The target was a bacterial alpha/beta hydrolase.

Target sequence: MQRLNVEFRSEGVALRGWLYLPEARAERPAIVMTHGFSGVKEQYLDRYAEVFAAAGFVVLLYDHPNFGDSDGEPRQEIDPVMQRRGYRDAITWLGAQARVDARRIGIWGTSYSGGHVLEVAALDRRVKCVVAQVPTVSGHASALRRTRAEQLPALLASFDADRRLRFEG

Starting minibinder sequence: MLEIISFDDEKGEVTIVIIDDSLETVTVDVDGETYTVKAEDAANNPELILLFFKKFLMGVKPFKITFKKKS

Predicted structure:
């Protein structure tokens, strides 16, 4: 397993993090992950990313804008719109990597970023699996309200668990 | 609580997993053998999250996941 320093652009800001490459050389499924409300990537998320990479995933673990090694001002300011955009730009960047099967990208988020990943998944069909760990009530509620519209029927069914709907509308 | 919701349409399948802190244990059945993990151990270790990604992004053989809420 390798860990590489990487960066990608999002809304004019350089976002920085770590790309974990599994030992397998074939195209692999991939995971985008980043820290929650007041965390940084260095402590517990590095351990998570290593476990995922050891299992054969390509993992992008990065800092939100204004945090850690990522650019942006003012430092430590939470900008929810930029944080959600960062997830989408991370997916774009990761899907372009030669070792990544862009058809099999998942995203993970905890706490405040748990709300972000639900919202991103509602709008971005490149996401095939999302894990929202202990999402915040406001982020969760906001994602629920925004995705109840009929133009996103997949997520409308997510809270009623109805899988028989195969046609729009 | 644990919610697993899957959708399958012409654009492909998407799975959404929501995990909250009311979870006490998770039981995993792999090939007919059952393993039970306390949520405390899973929450301090990425193994539970890995199981979901393995199942839904790698197509790992079906295994059953059940859970028990904290009382």
């Amino acid at each position: 397993m390798q860990r590489l320093n990487v960066e990608f652009r999002s809304e004019g800001v350089a976002l920085r993090g770590w790309l974990y490459l599994p030992e397998a050389r074939a195209e692999r499924p991939a995971i985008v992950m980043t820290h929650g409300f007041s965390g940084v990537k260095e402590q517990y998320l590095d351990r998570y990313a290593e476990v995922f990479a050891a299992a054969g995933f390509v993992v992008l673990l990065y800092d939100h804008p204004n945090f850690g090694d990522s650019d942006g001002e003012p430092r430590q300011e939470i900008d929810p719109v930029m944080q959600r955009r960062g997830y989408r730009d991370a997916i774009t960047w990761l899907g372009a990597q030669a070792r990544v099967d862009a058809r099999r990208i998942g995203i993970w988020g905890t706490s405040y970023s748990g709300g972000h990943v639900l919202e991103v998944a509602a709008l971005d069909r490149r996401v095939k699996c999302v894990v929202a760990q202990v999402p915040t009530v406001s982020g969760h509620a906001s994602a629920l309200r925004r995705t109840r519209a009929e133009q996103l029927p997949a997520l409308l069914a997510s809270f009623d668990a109805d899988r028989r709907l195969r046609f729009e509308g | 609580m644990l919610e697993i919701i899957s959708f399958d349409d012409e654009k492909g399948e998407v799975t959404i997993v929501i995990i909250d802190d009311s979870l006490e244990t998770v039981t995993v059945d792999v090939d007919g053998e059952t393993y039970t993990v306390k949520a405390e151990d899973a929450a301090n270790n990425p193994e539970l999250i890995l199981l979901f990604f393995k199942k839904f992004l790698m197509g790992v053989k079906p295994f059953k996941i059940t859970f028990k809420k904290k009382s």

All structures and effects on binding were a prediction model's presumably reasonable guesses, and none was measured.

The first design combined T15W and D20R. Binder T15 formed backbone hydrogen bonds with target K128 and V130, while D20, in a loop, grazed target V134. The variant was predicted to bind about as well as the starting design, which remained the running best. W15 kept the same bonds, and R20 only brushed target V134 and V137. Strands pair through their main chains, which probably explains why so different a side chain was tolerated at position 15.

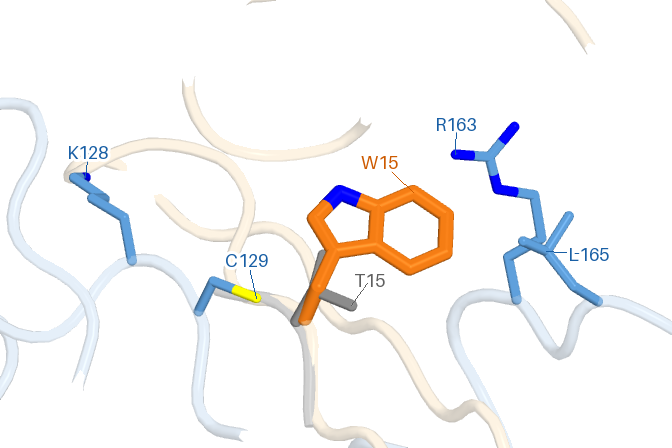
T15W near target K128, C129, R163 and L165, with the old side chain in gray, the new one in orange and target residues in blue. In every panel, a dashed line is a polar contact in that particular model; the text goes by what most predictions agree on, which may be fewer bonds.

The substitution L57Y altered a binder helix residue that lay against target F57, R104, I105, K128 and C129. The computed result was much weaker binding, and the leucine stayed. The tyrosine also reached target P29 and G106 and hydrogen-bonded to the backbone of I105, K128 and C129, while binder G12 lost its bond to target R125. The added contacts did not explain the decline, although a larger ring with a polar hydroxyl may have been costly to accommodate.

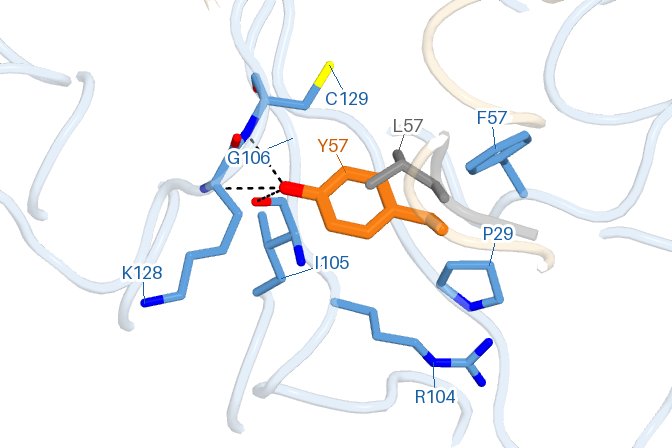
L57Y among target P29, F57, R104, I105, G106, K128 and C129.

Next, I5A was paired with I19L. Binder I5 lightly touched target S158, and the backbone of I19 paired with target A132 and V134. This mutant was expected to bind less avidly than the running best and was set aside. A5 skimmed target L165 and R166, while L19 kept the pairing and added contact with target Q133. Binder K11 and G12 both lost their hold on target R125, which may have contributed, but this design alone could not separate the substitutions.

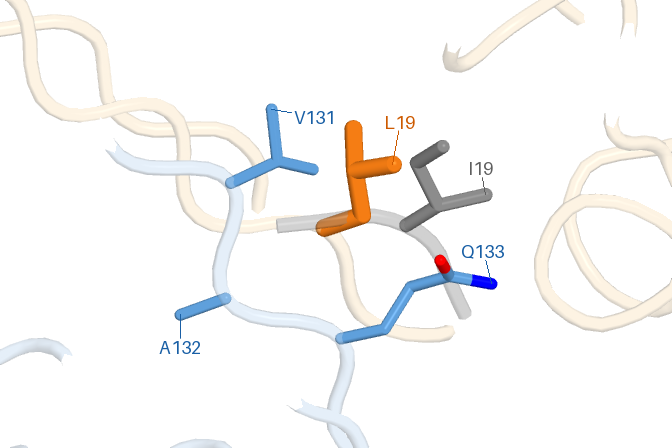
I19L beside target V131, A132 and Q133.

I5F and I16Y placed aromatic rings on the binder's first two strands, where I5 had grazed target S158 and I16 had rested on target V130. Predicted binding was about the same, and neither was kept. F5 found no steady partner. Y16 lay against target L118, A121 and V130 and hydrogen-bonded to the backbone of A121 and A122. This nonpolar patch apparently had room for a ring, though the pair brought no net benefit.

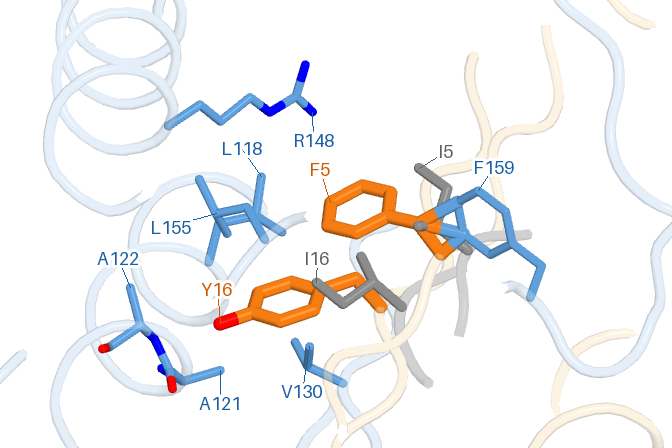
I16Y and I5F with target L118, A121, A122, V130, R148, L155 and F159.

Another design joined I5S to L57Y, changing both the light contact with target S158 and the leucine seated among target F57, I105 and C129. The variant was predicted to bind far worse and was discarded. It could not be placed reliably on the target, so no new contacts could be read. The result agreed with that of L57Y alone, although the serine may have added to the harm.

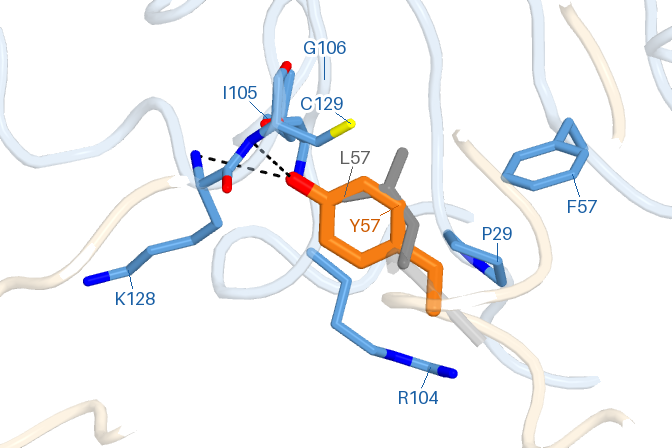
L57Y with target P29, F57, R104 to G106, K128 and C129.

K11E and F53L were then made together. Binder K11 leaned on target R125 and made a backbone hydrogen bond to K128, while binder F53 sat among target I31, F52, F57, G106, I107, W108, C129 and V131. The calculation gave weaker binding, leaving the running best unchanged. E11 gained a salt bridge with target K128 but left R125, and L53 reached only target I31, F52 and F57. Underfilling this hydrophobic pocket was a likely cause, though K11E could have shared the blame.

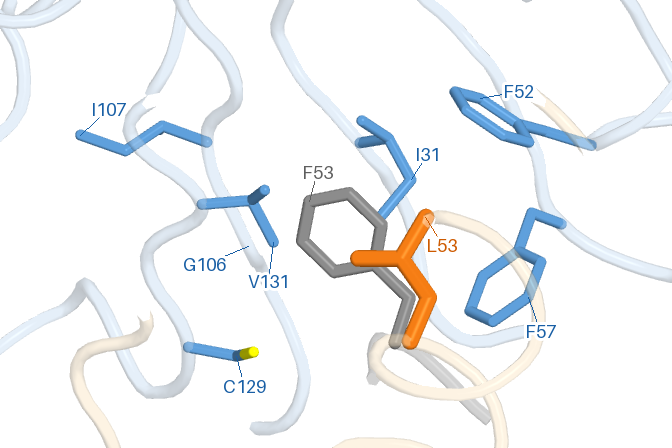
F53L among target I31, F52, F57, G106, I107, C129 and V131.

I19L was next tried alone, at the binder position whose backbone paired with target A132 and V134. The mutant was expected to bind far more avidly, and it became the running best. The binder shifted, leaving L19 without steady target contact. Its first strand took over from its second: M1 and E3 paired with target V134 and A132, and L2 settled on target V131. The gain thus seemed to come from the new arrangement, though the contacts did not show why leucine favored it. By comparison, I5A appeared to have been costly in the earlier double mutant.

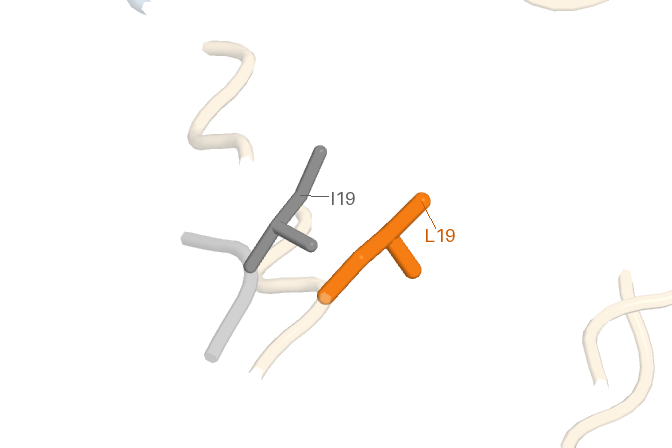
I19L, with the old binder laid onto the new pose and no target residue near enough to draw.

On this background came M1R and K64W. The backbone of binder M1 paired with target V134, whereas K64 had no steady target contact. Modelled binding was much weaker, and both were dropped. R1 lay against target H140 and W64 against target R164. The pose moved, the first strand lost its pairing, and binder T15 returned to target K128 and V130. Loss of the new arrangement probably explained the decline, but neither substitution was tested alone.

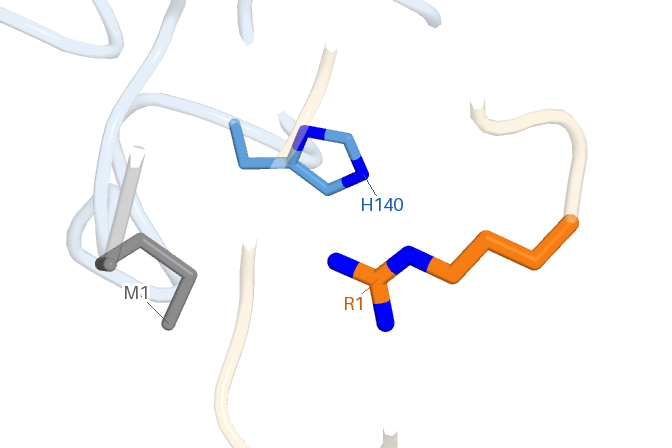
M1R near target H140, with the old binder laid onto the new pose.

E13D shortened a side chain on the binder's second strand that had no lasting contact with the target. Much weaker binding was computed, so the glutamate stayed. D13 only brushed target K128, but the pose shifted: binder M1, L2 and E3 lost their contacts with target V134, V131 and A132, and binder T15 again paired with target K128 and V130. Aspartate suits strands less well than glutamate and may have tipped the balance between the arrangements.

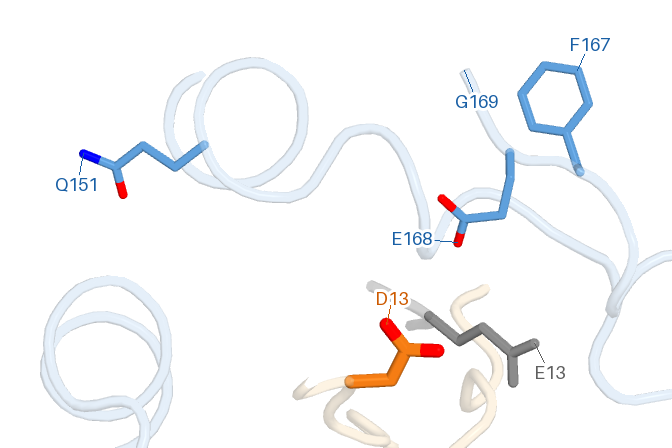
E13D with target Q151, F167, E168 and G169.

F52L changed a binder helix residue that made no steady target contact. The mutant was expected to bind less avidly than the running best and was not retained. L52 had no steady partner either, so the contacts offered no explanation. The ring may have supported the binder's own fold, helping to position its neighbor F53.

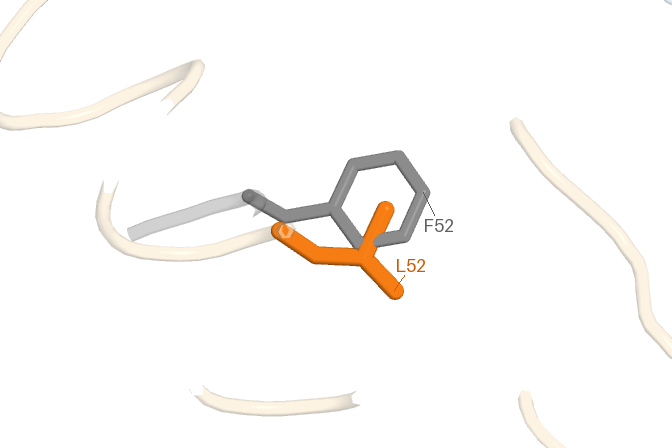
Binder F52L, with no target residue close enough to draw.

The next design carried E3L and F67L. Binder E3 paired with target A132, touched P135 and hydrogen-bonded to the backbone of G139, while binder F67 rested on target R163. Predicted binding was stronger, and both substitutions joined I19L in the running best. In a shifted pose, L3 kept the pairing and nestled against target L118 and F159, while L67 met target S142 and A143. Binder D9 lost a salt bridge with target R146. Trading a carboxylate for a nonpolar side chain beside hydrophobic residues plausibly helped, although the credit belonged to the pair.

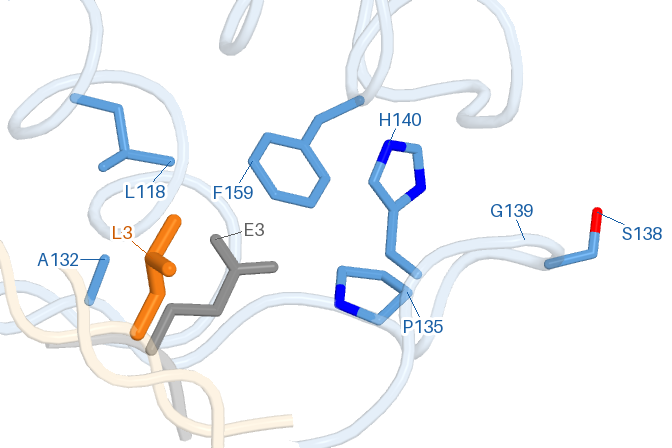
E3L among target L118, A132, P135, G139 and F159.

A43I enlarged a binder loop residue that touched target Q133 and made a backbone hydrogen bond to target Y48. The variant was predicted to bind much as before and was not kept. As the pose shifted, binder I43 and N44 hydrogen-bonded to target Q133, while the helix lost contacts with target R47, W108 and, at binder L57, K128. The gains and losses may have roughly cancelled.

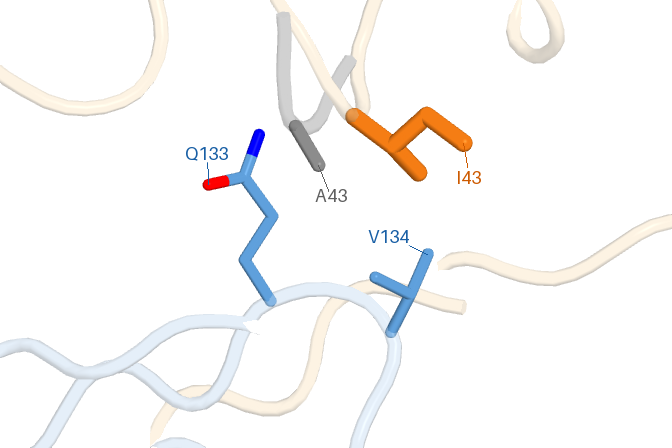
A43I beside target Q133 and V134.

I18R and F56K introduced positive charges. Binder I18 lay on target S142 and paired with the backbone of A143, and binder F56 touched target C129. Computed binding was essentially unaltered, and the running best stood. R18 only grazed target E168 and G169, whereas K56 contacted target K128 and C129. The hydrocarbon stem of lysine may have stood in for the ring, and the contacts of I18 appeared dispensable.

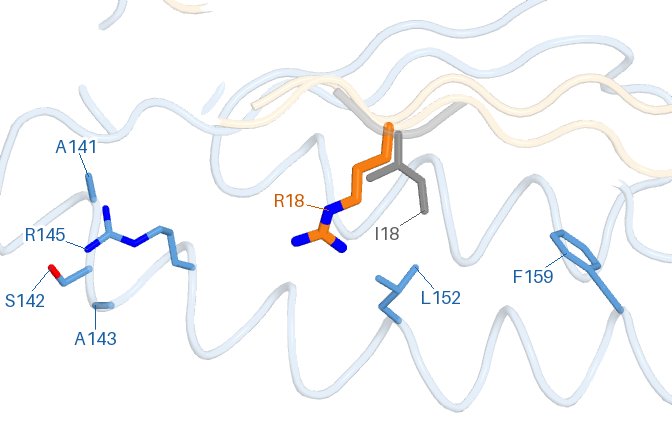
I18R with target A141, S142, A143, R145, L152 and F159.

I18E put a negative charge at the same position beside target S142 and A143, and the accompanying I65V trimmed a residue touching target L144. This mutant was expected to bind about as the running best did and was not adopted. The pose shifted, and neither new residue held a steady target contact, suggesting that the old contacts had contributed little.

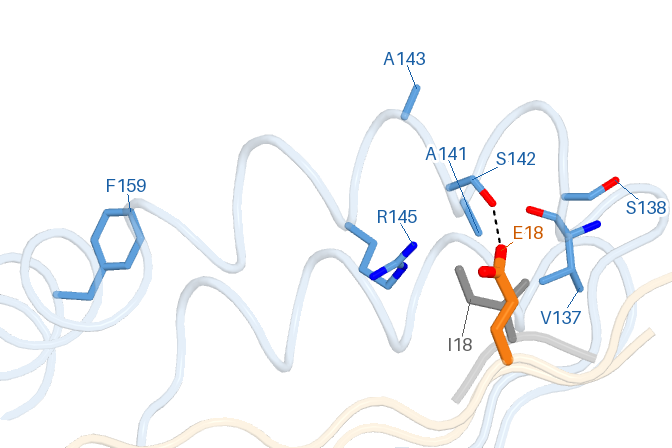
I18E with target V137, S138, A141 to A143, R145 and F159.

I18P removed the amide hydrogen from the binder residue that paired with target A143. Predicted binding was about the same, and the isoleucine stayed. P18 lost the pairing and merely skimmed target L144. Since designs with arginine, glutamate and proline all fared alike, this position probably carried little of the interface.

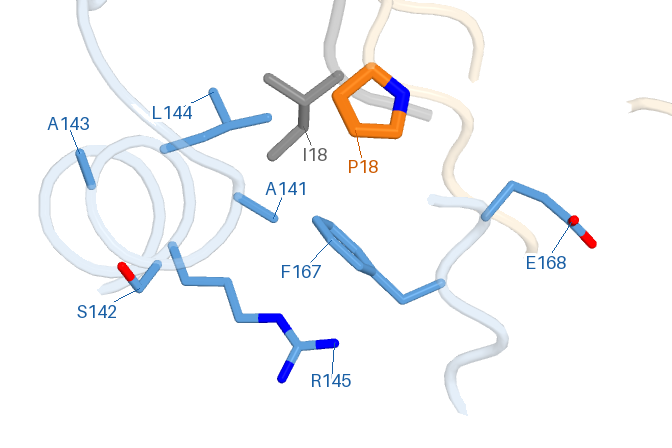
I18P with target A141 to R145, F167 and E168.

I16Q was combined with K54V. Binder I16 paired with the backbone of target R145 and rested against L155, while binder K54 lay on target F57. The variant was predicted to bind worse and was rejected. V54 still touched target F57, but Q16 had no steady contact, and the pose slid so that binder L2 replaced M1 in pairing with target V134. Polar glutamine may have suited the nonpolar surface less well than isoleucine, or than tyrosine had in the starting pose, though K54V could not be excluded as a cause.

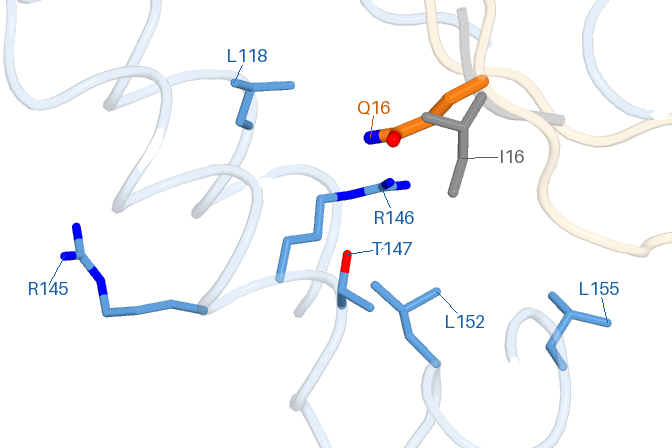
I16Q with target L118, R145, R146, T147, L152 and L155.

The best design overall carried E3L, I19L and F67L. It was predicted to bind far better than the starting design, with a confidently modelled interface.

Final sequence: MLLIISFDDEKGEVTIVILDDSLETVTVDVDGETYTVKAEDAANNPELILLFFKKFLMGVKPFKITLKKKS

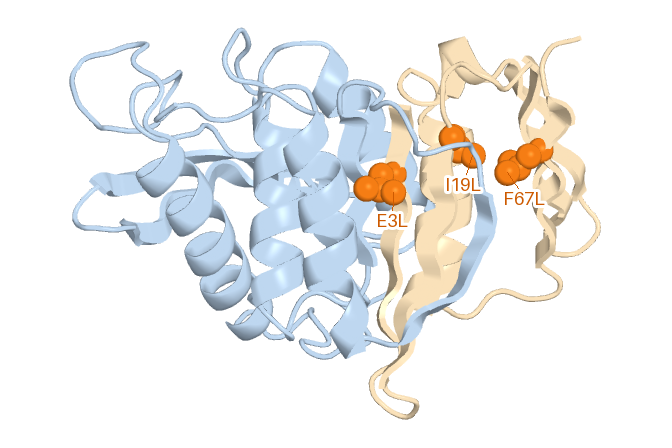
The final complex, with the target in pale blue, the binder in pale orange and the side chains that differ from the start as orange spheres.

The predictions favored a binder whose first strand paired with the target's backbone, with M1, L3, I5 and F7 opposite target V134, A132, V130 and K128. Nonpolar side chains suited this strand, covering target L118, V131, L152 and F159. The binder's second strand ran along target A143 to A149, where a hydrophobic residue seemed preferable at binder position 16, while position 18 tolerated very different chemistry.

On the binder's helix, the predictions favored a hydrophobic face built from P46, I49, L50, F53, L57 and M58, apparently with a large aromatic ring at position 53 and with leucine rather than tyrosine at 57. They argued against shrinking binder F52 or shortening E13, although neither steadily touched the target, and against alanine at position 5. Less certainly, they disfavored arginine at 1, glutamine at 16 and leucine at 53, each tested only in a pair. Extra contacts alone did not ensure better predicted binding, which was strongest when the first strand stayed paired and the helix filled the target's hydrophobic pocket.